Minibinder variants against an NADPH-dependent FMN reductase-like protein

The target is a bacterial NADPH-dependent FMN reductase-like domain-containing protein. Its site spans a largely nonpolar loop and helix, a short strand with its flanking loops, and a second helix bearing arginines.

Target sequence: MTIKLLAFSGSSRRDSLNGRLLAAGVAAARAQGAEVTLLDLRELALPIYDGDLEAESGLPAGAFAFRRALAAHHALLVASPEYNGLFSPLLKNAVDWASRPVAGEAQPFSGRVAGLLAASPGALGGMRALPVVRQLFNNLGVLVTPGMLSLPHADQAFAADGQLLDATRRKALDRVVGDLLATAGALRPPTA

Starting binder: MEEKIRELARELHQARDAFLMLDEEGQAFLIYQFLKELFPEIPPEKVEEFTETPEFKRLFQELLELVRRRASEDEIFEQLEKIVEAFEEYARNN

A model of the two together, with the target as the first chain:
Amino acid sequence: MTIKLLAFSGSSRRDSLNGRLLAAGVAAARAQGAEVTLLDLRELALPIYDGDLEAESGLPAGAFAFRRALAAHHALLVASPEYNGLFSPLLKNAVDWASRPVAGEAQPFSGRVAGLLAASPGALGGMRALPVVRQLFNNLGVLVTPGMLSLPHADQAFAADGQLLDATRRKALDRVVGDLLATAGALRPPTA
Amino acid sequence: MEEKIRELARELHQARDAFLMLDEEGQAFLIYQFLKELFPEIPPEKVEEFTETPEFKRLFQELLELVRRRASEDEIFEQLEKIVEAFEEYARNN
């Protein structure tokens, strides 16, 4: 069974460190046989979640697009920046919109499997965000695999071609991705 | 040097739950990277060799235990000092 993997970064910046780490993870996943869709959350063009807006106009097109992408994939690979020890507003807002109930549709996160990555220029590599992103997804019914990767000093961690320079980090990334794909394959979450 | 060790101790103390959620390889990688940054004049392969020694593995497990039992920032600092001192001795003799 070919695993469909949806990959997205919580970073709002072009060419971000978490975008680079995500790209390395996508390459690892494709090398391991996954069918990967890379989603740029900025392109969803979501307003800040607003219950009055939802009541008046329903979900924006970007929210339905994210819901459809989630439902179409078995697994999620997420690279989250750390803002004040938490996830980014871009990630949270996208999740908030996509999780709103829609009559006749299942909650699109539920049953998915996720692997988490974090990068920063600092000594801890964004690791403080990882537990809270795990909790966010767990609350939505996503099974987050135990292996998570933080990448310290990430501004110095990539070759010109985007490969992680450190061989142990490449092996760790392969393992996070491999465990994610194996778990998704074993659970066979339904797709739409 | 001492200030950088203190900074890491403070960060590990403040972010203990996040640190403990990484697997041991990821936890060890943070220490490996810290030693590399602390001693930029020493070849990185020497840091890698040290982290494979039984002495590092023992000191590293003691660090993990301190973090698991919610030891103070000072206790974490002292353990990081032991790791740094052990690396300095390793580098002098190898």

Every structure and every effect on binding described here is computed, and none is measured. The binder has 94 residues, so all residues numbered above 100 are the target's.

At the start, binder helix 1 lays E11 against L124, A15 against R128, and A18, F19 and M21 over the region around M127 and P131. On helix 2, F29, L30 and Q33 gather around P152, E37 meets H153, and E25 forms salt bridges with R169 and R175. Each round modifies the working design, the best so far, and is compared with it.

Round 1 tries M21L/F29R, which is predicted to destabilize the complex severely. M21 had contacted P131, R134 and M148, and F29 had rested on P152, D166 and R169. The variant cannot be placed reliably. An arginine beside R169 may be repelled, but the two replacements are not tested separately.

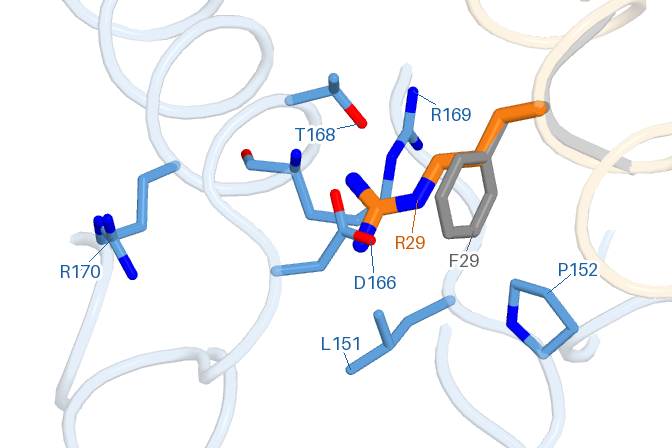
F29R overlaid on the earlier pose near P152, D166 and R169, with the old side chain gray, the new one orange and target residues blue. Throughout, dashed lines are the polar contacts of just the one model drawn; the text follows the consensus of the predictions, so the two can differ.

Round 2 makes A18F, and the binder is far less likely to bind, by the model. The alanine sat against M127 and P131, and with phenylalanine no dependable pose emerges. A ring probably cannot fit where a methyl group did.

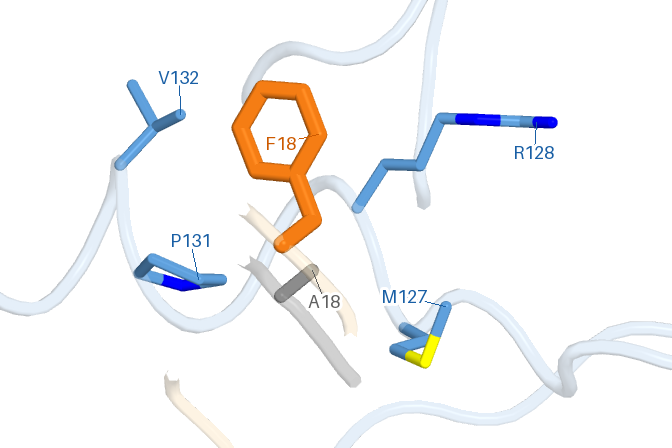
A18F beside target M127, R128 and P131.

With L30F/E37Y in round 3, the modelled interface deteriorates. F30 keeps the leucine's contacts with L124 and P152 and adds A123 and M127, while Y37 loses H153 and finds no stable partner. That loss may outweigh the added packing, or the larger residue at 30 may itself fit poorly.

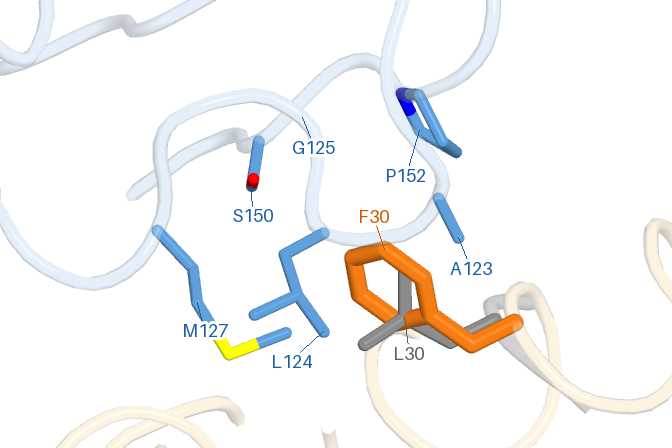
L30F among target A123, L124, M127 and P152.

Round 4, L12A/E25F, is predicted to destabilize the complex greatly. L12 only grazed L124, whereas E25 paired with R169 and R175. The variant has no trustworthy pose. Removing the acid is a plausible cause, though shortening L12 could also disturb the binder's own packing.

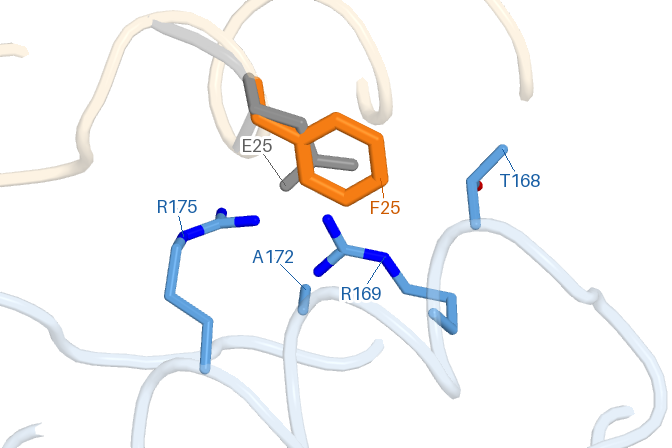
E25F overlaid on the earlier pose near target R169, A172 and R175.

In round 5, L22F improves the modelled interface. From the loop between helices 1 and 2, leucine only brushed M127, L130, M148 and S150. Phenylalanine packs against all of them and L149, apparently filling a mostly nonpolar hollow, and A18 gains contact with R128. L22F enters the working design.

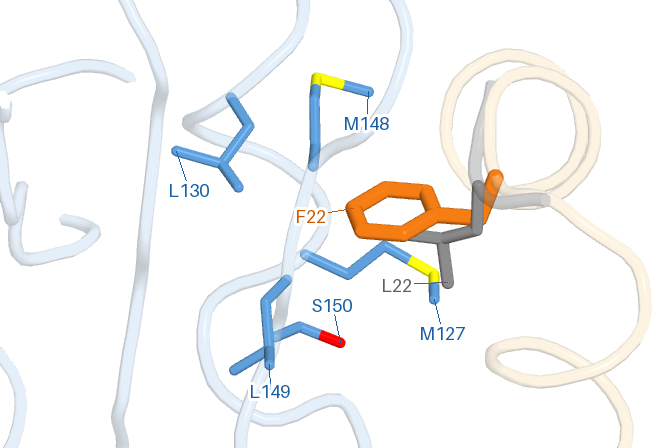
L22F with target M127, L130, M148, L149 and S150.

Round 6 combines F29Y/L30F, leaving the binder less likely to bind, by the model. Y29 stays on P152 and R169 and hydrogen bonds to D166. F30 adds S150 to the contacts with L124, M127 and P152. These apparent gains do not explain the decline.

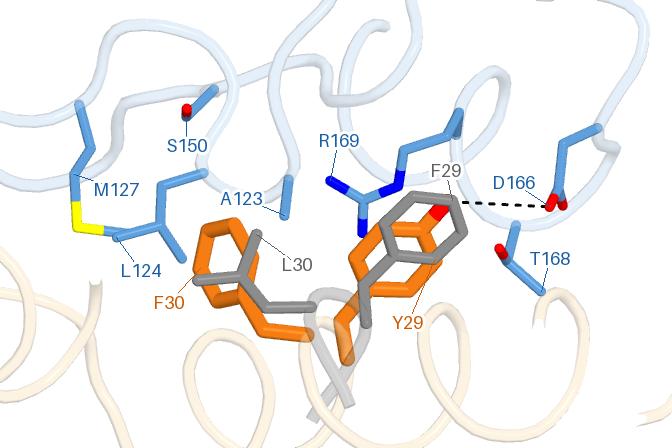
F29Y and L30F near target L124, M127, D166 and R169.

Round 7 brings F19I/E37D, and the modelled interface deteriorates. I19 still touches M127, but the shorter D37 hardly reaches H153. Elsewhere A18 loses M127 and P131 and F22 loses S150, despite gains that include an E11 salt bridge to R128. Helix 1 may sit less well, though neither replacement is isolated.

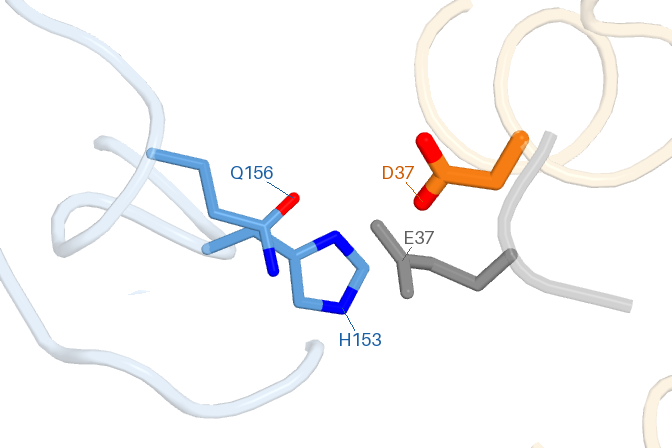
E37D beside target H153 and Q156.

M21F/F22L, in round 8, is predicted to destabilize the complex sharply. F21 reaches R134 and M148 as well as P131, but L22 retains only M127 of the ring's former partners. Together with round 5, this suggests that extra bulk at 21 cannot substitute for phenylalanine at 22.

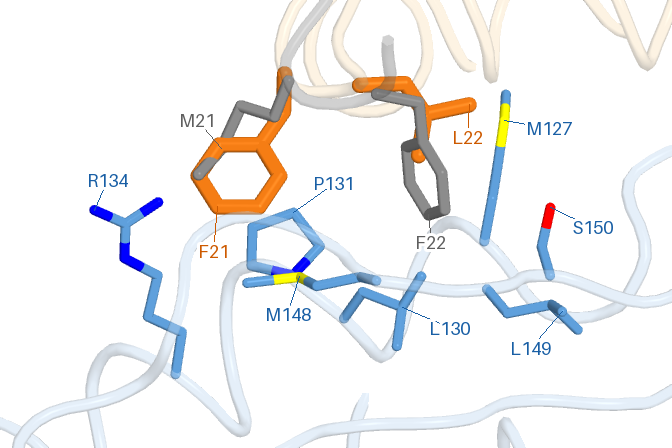
M21F and F22L with target M127, L130, P131, R134 and M148.

Round 9 pairs F29Y/E37D, and predicted stability is essentially unchanged. Y29 keeps P152, D166 and R169 and adds T168, while D37 largely withdraws from H153. The effects may be small or may cancel. The working design stays as it is.

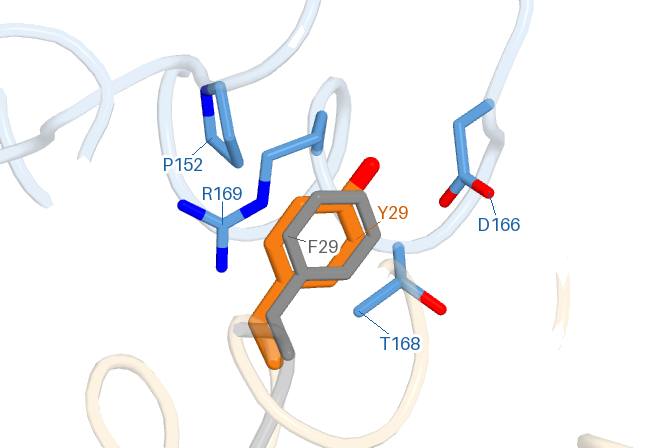
F29Y among target P152, D166, T168 and R169.

After E11D in round 10, the modelled interface holds about level. The shorter acid still rests on L124, so the extra length of glutamate seems unnecessary. E25 loses its salt bridge to R175 without evident cost. The replacement is not carried forward.

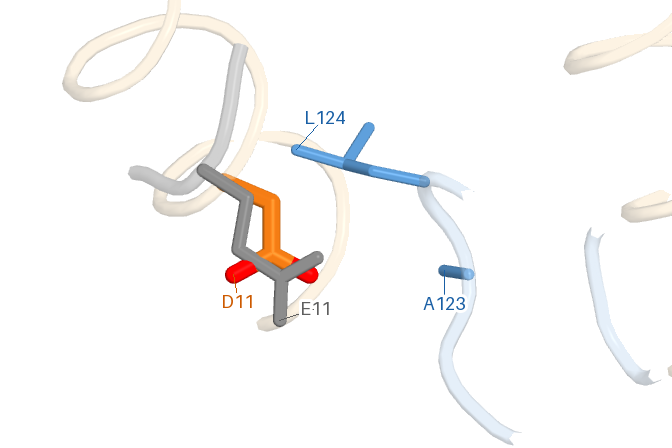
E11D next to target A123 and L124.

Round 11 tests A15S/L30F, and the binder is about as likely to bind as before, by the model. S15 remains on R128, and F30 keeps L124 and P152 but drops M127. F29 gains L149 and A172 and Y32 gains T168, while A18 loses M127 and P131 and E25 loses its bridge to R169. The changes plausibly offset each other, and neither replacement is kept.

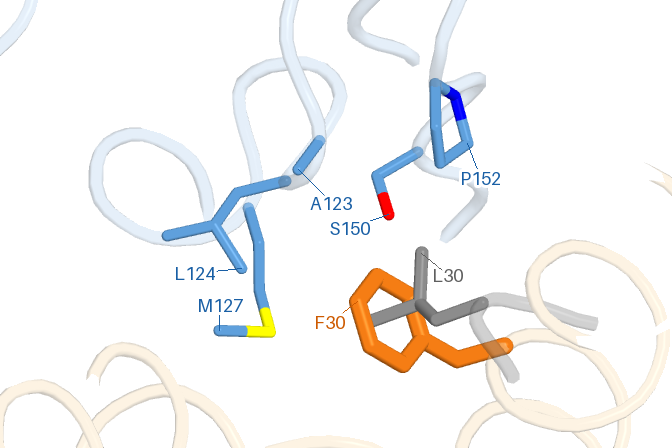
L30F near target L124, M127 and P152.

In round 12, A18I makes the modelled interface deteriorate badly. Isoleucine touches M127, R128 and P131, just as alanine did, but A15 loses R128 and F22 loses S150, while E11 gains a salt bridge to R128. The branched side chain probably wedges helix 1 out of its close fit.

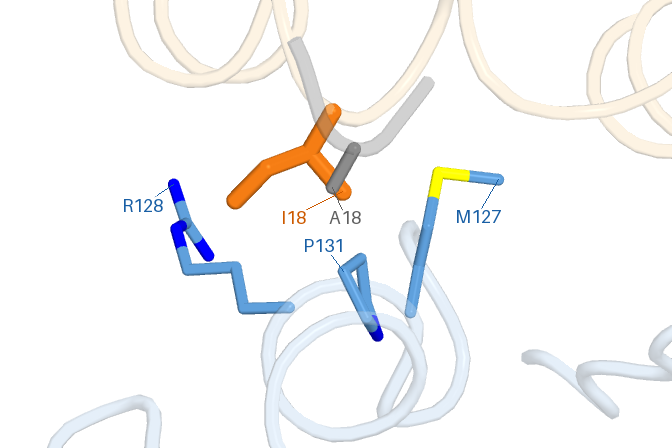
A18I against target M127, R128 and P131.

Round 13 introduces L8Y/E37H, which is predicted to stabilize the complex. L8 only skimmed A123, whereas Y8 packs against L124, and H37 maintains the contact with H153. F29 gains L149 and A172 and Y32 gains T168, although A18 loses M127, F22 loses S150 and E25 loses its bridge to R169. The tyrosine's longer reach may help, but this round cannot apportion the benefit. Both replacements join the working design.

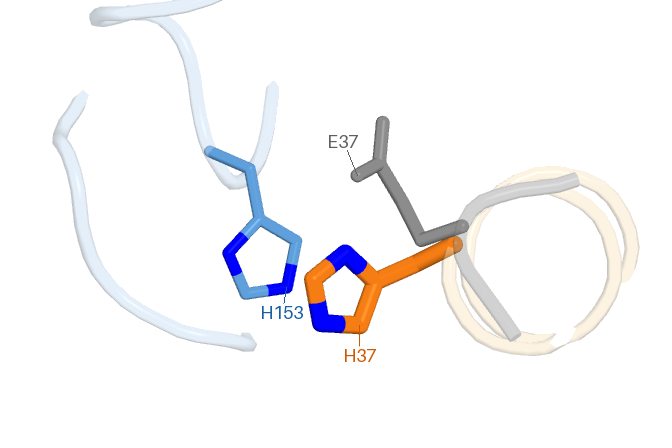
E37H beside target H153, with the old binder overlaid on the new pose.

With Y8K in round 14, the binder becomes much less likely to bind, by the model. Lysine gives up L124 and makes only glancing contact with A123. E11 also leaves L124, and F29 shifts from L149 and A172 back to P152. A18 and F22 regain M127 and S150, evidently without making up the difference. A ring seems to suit this nonpolar target loop much better than a flexible, charged chain.

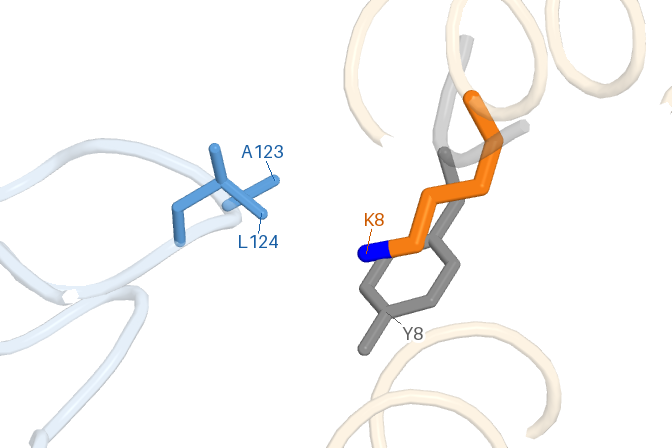
Y8K near target A123 and L124.

Round 15 tries A18W/L30Y, and a large destabilization of the complex is predicted. A18 had been touching R128, and L30 had been touching M127. No reliable placement is found for the variant. Crowding by tryptophan would agree with the phenylalanine and isoleucine results at 18, although Y30 may contribute.

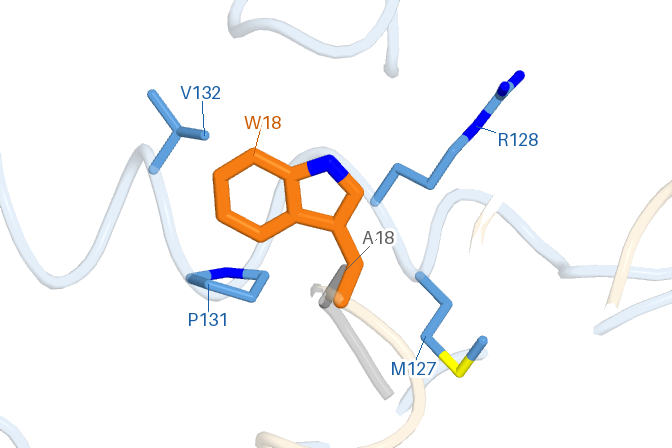
A18W beside target M127, R128, P131 and V132.

Round 16 makes Q33D/E48A, and the modelled interface improves. Q33 had hydrogen bonded to R169 and the S150 backbone. D33 keeps the packing on P152, hydrogen bonds to H153 and forms a salt bridge with R169. On helix 3, A48 gives up the glutamate's hydrogen bond to T168 and salt bridge to K171, and now scarcely meets T168. Y8 gains A123, A18 regains M127 and F22 regains S150, while L30 leaves M127. Giving R169 a charged partner may drive the improvement, but the replacements are only tested together. Both are kept.

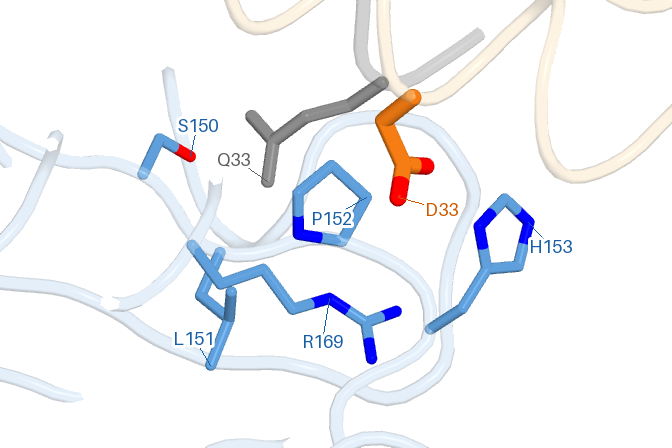
Q33D among target S150, P152, H153 and R169.

The best design overall is the round 16 variant, carrying L8Y/L22F/Q33D/E37H/E48A. By the model it is far more likely to bind than the start, and its interface is predicted with confidence.

Final binder: MEEKIREYARELHQARDAFLMFDEEGQAFLIYDFLKHLFPEIPPEKVAEFTETPEFKRLFQELLELVRRRASEDEIFEQLEKIVEAFEEYARNN

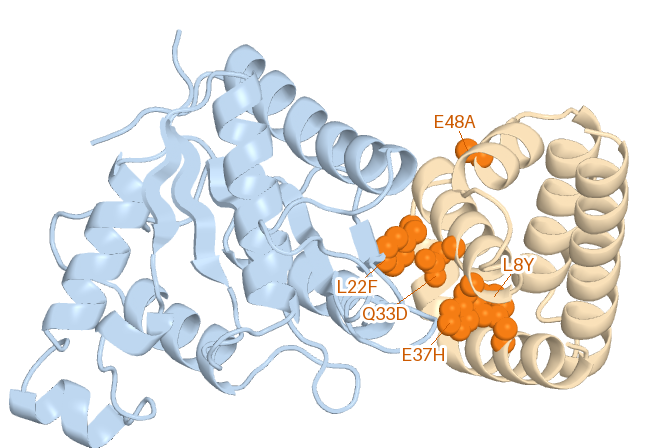
The whole final complex, with the target pale blue, the binder pale orange and side chains that differ from the start as orange spheres.

For this target, the predictions favor aromatic side chains at two binder positions: phenylalanine at 22, against M127, L130 and M148, and tyrosine at 8, against A123 and L124. Each is supported by a single-replacement comparison. Between them, position 18 does best as a small alanine, close to M127, R128 and P131.

Along helix 2, the favored design spreads F29 across the target's strand and arginine-bearing helix, with L30 on P152 and H37 on H153. Acids face the arginines, D23 and E25 at R175 and D33 at R169. These choices rest on contacts and paired replacements, so they are less certain.

The predictions argue against bulk at 18, leucine at 22 and lysine at 8, and more tentatively against arginine at 29 or losing the acid at 25. No variant with a ring at 30 comes out ahead, even when it touches more of the target, so added contact alone is a poor reason to enlarge a side chain.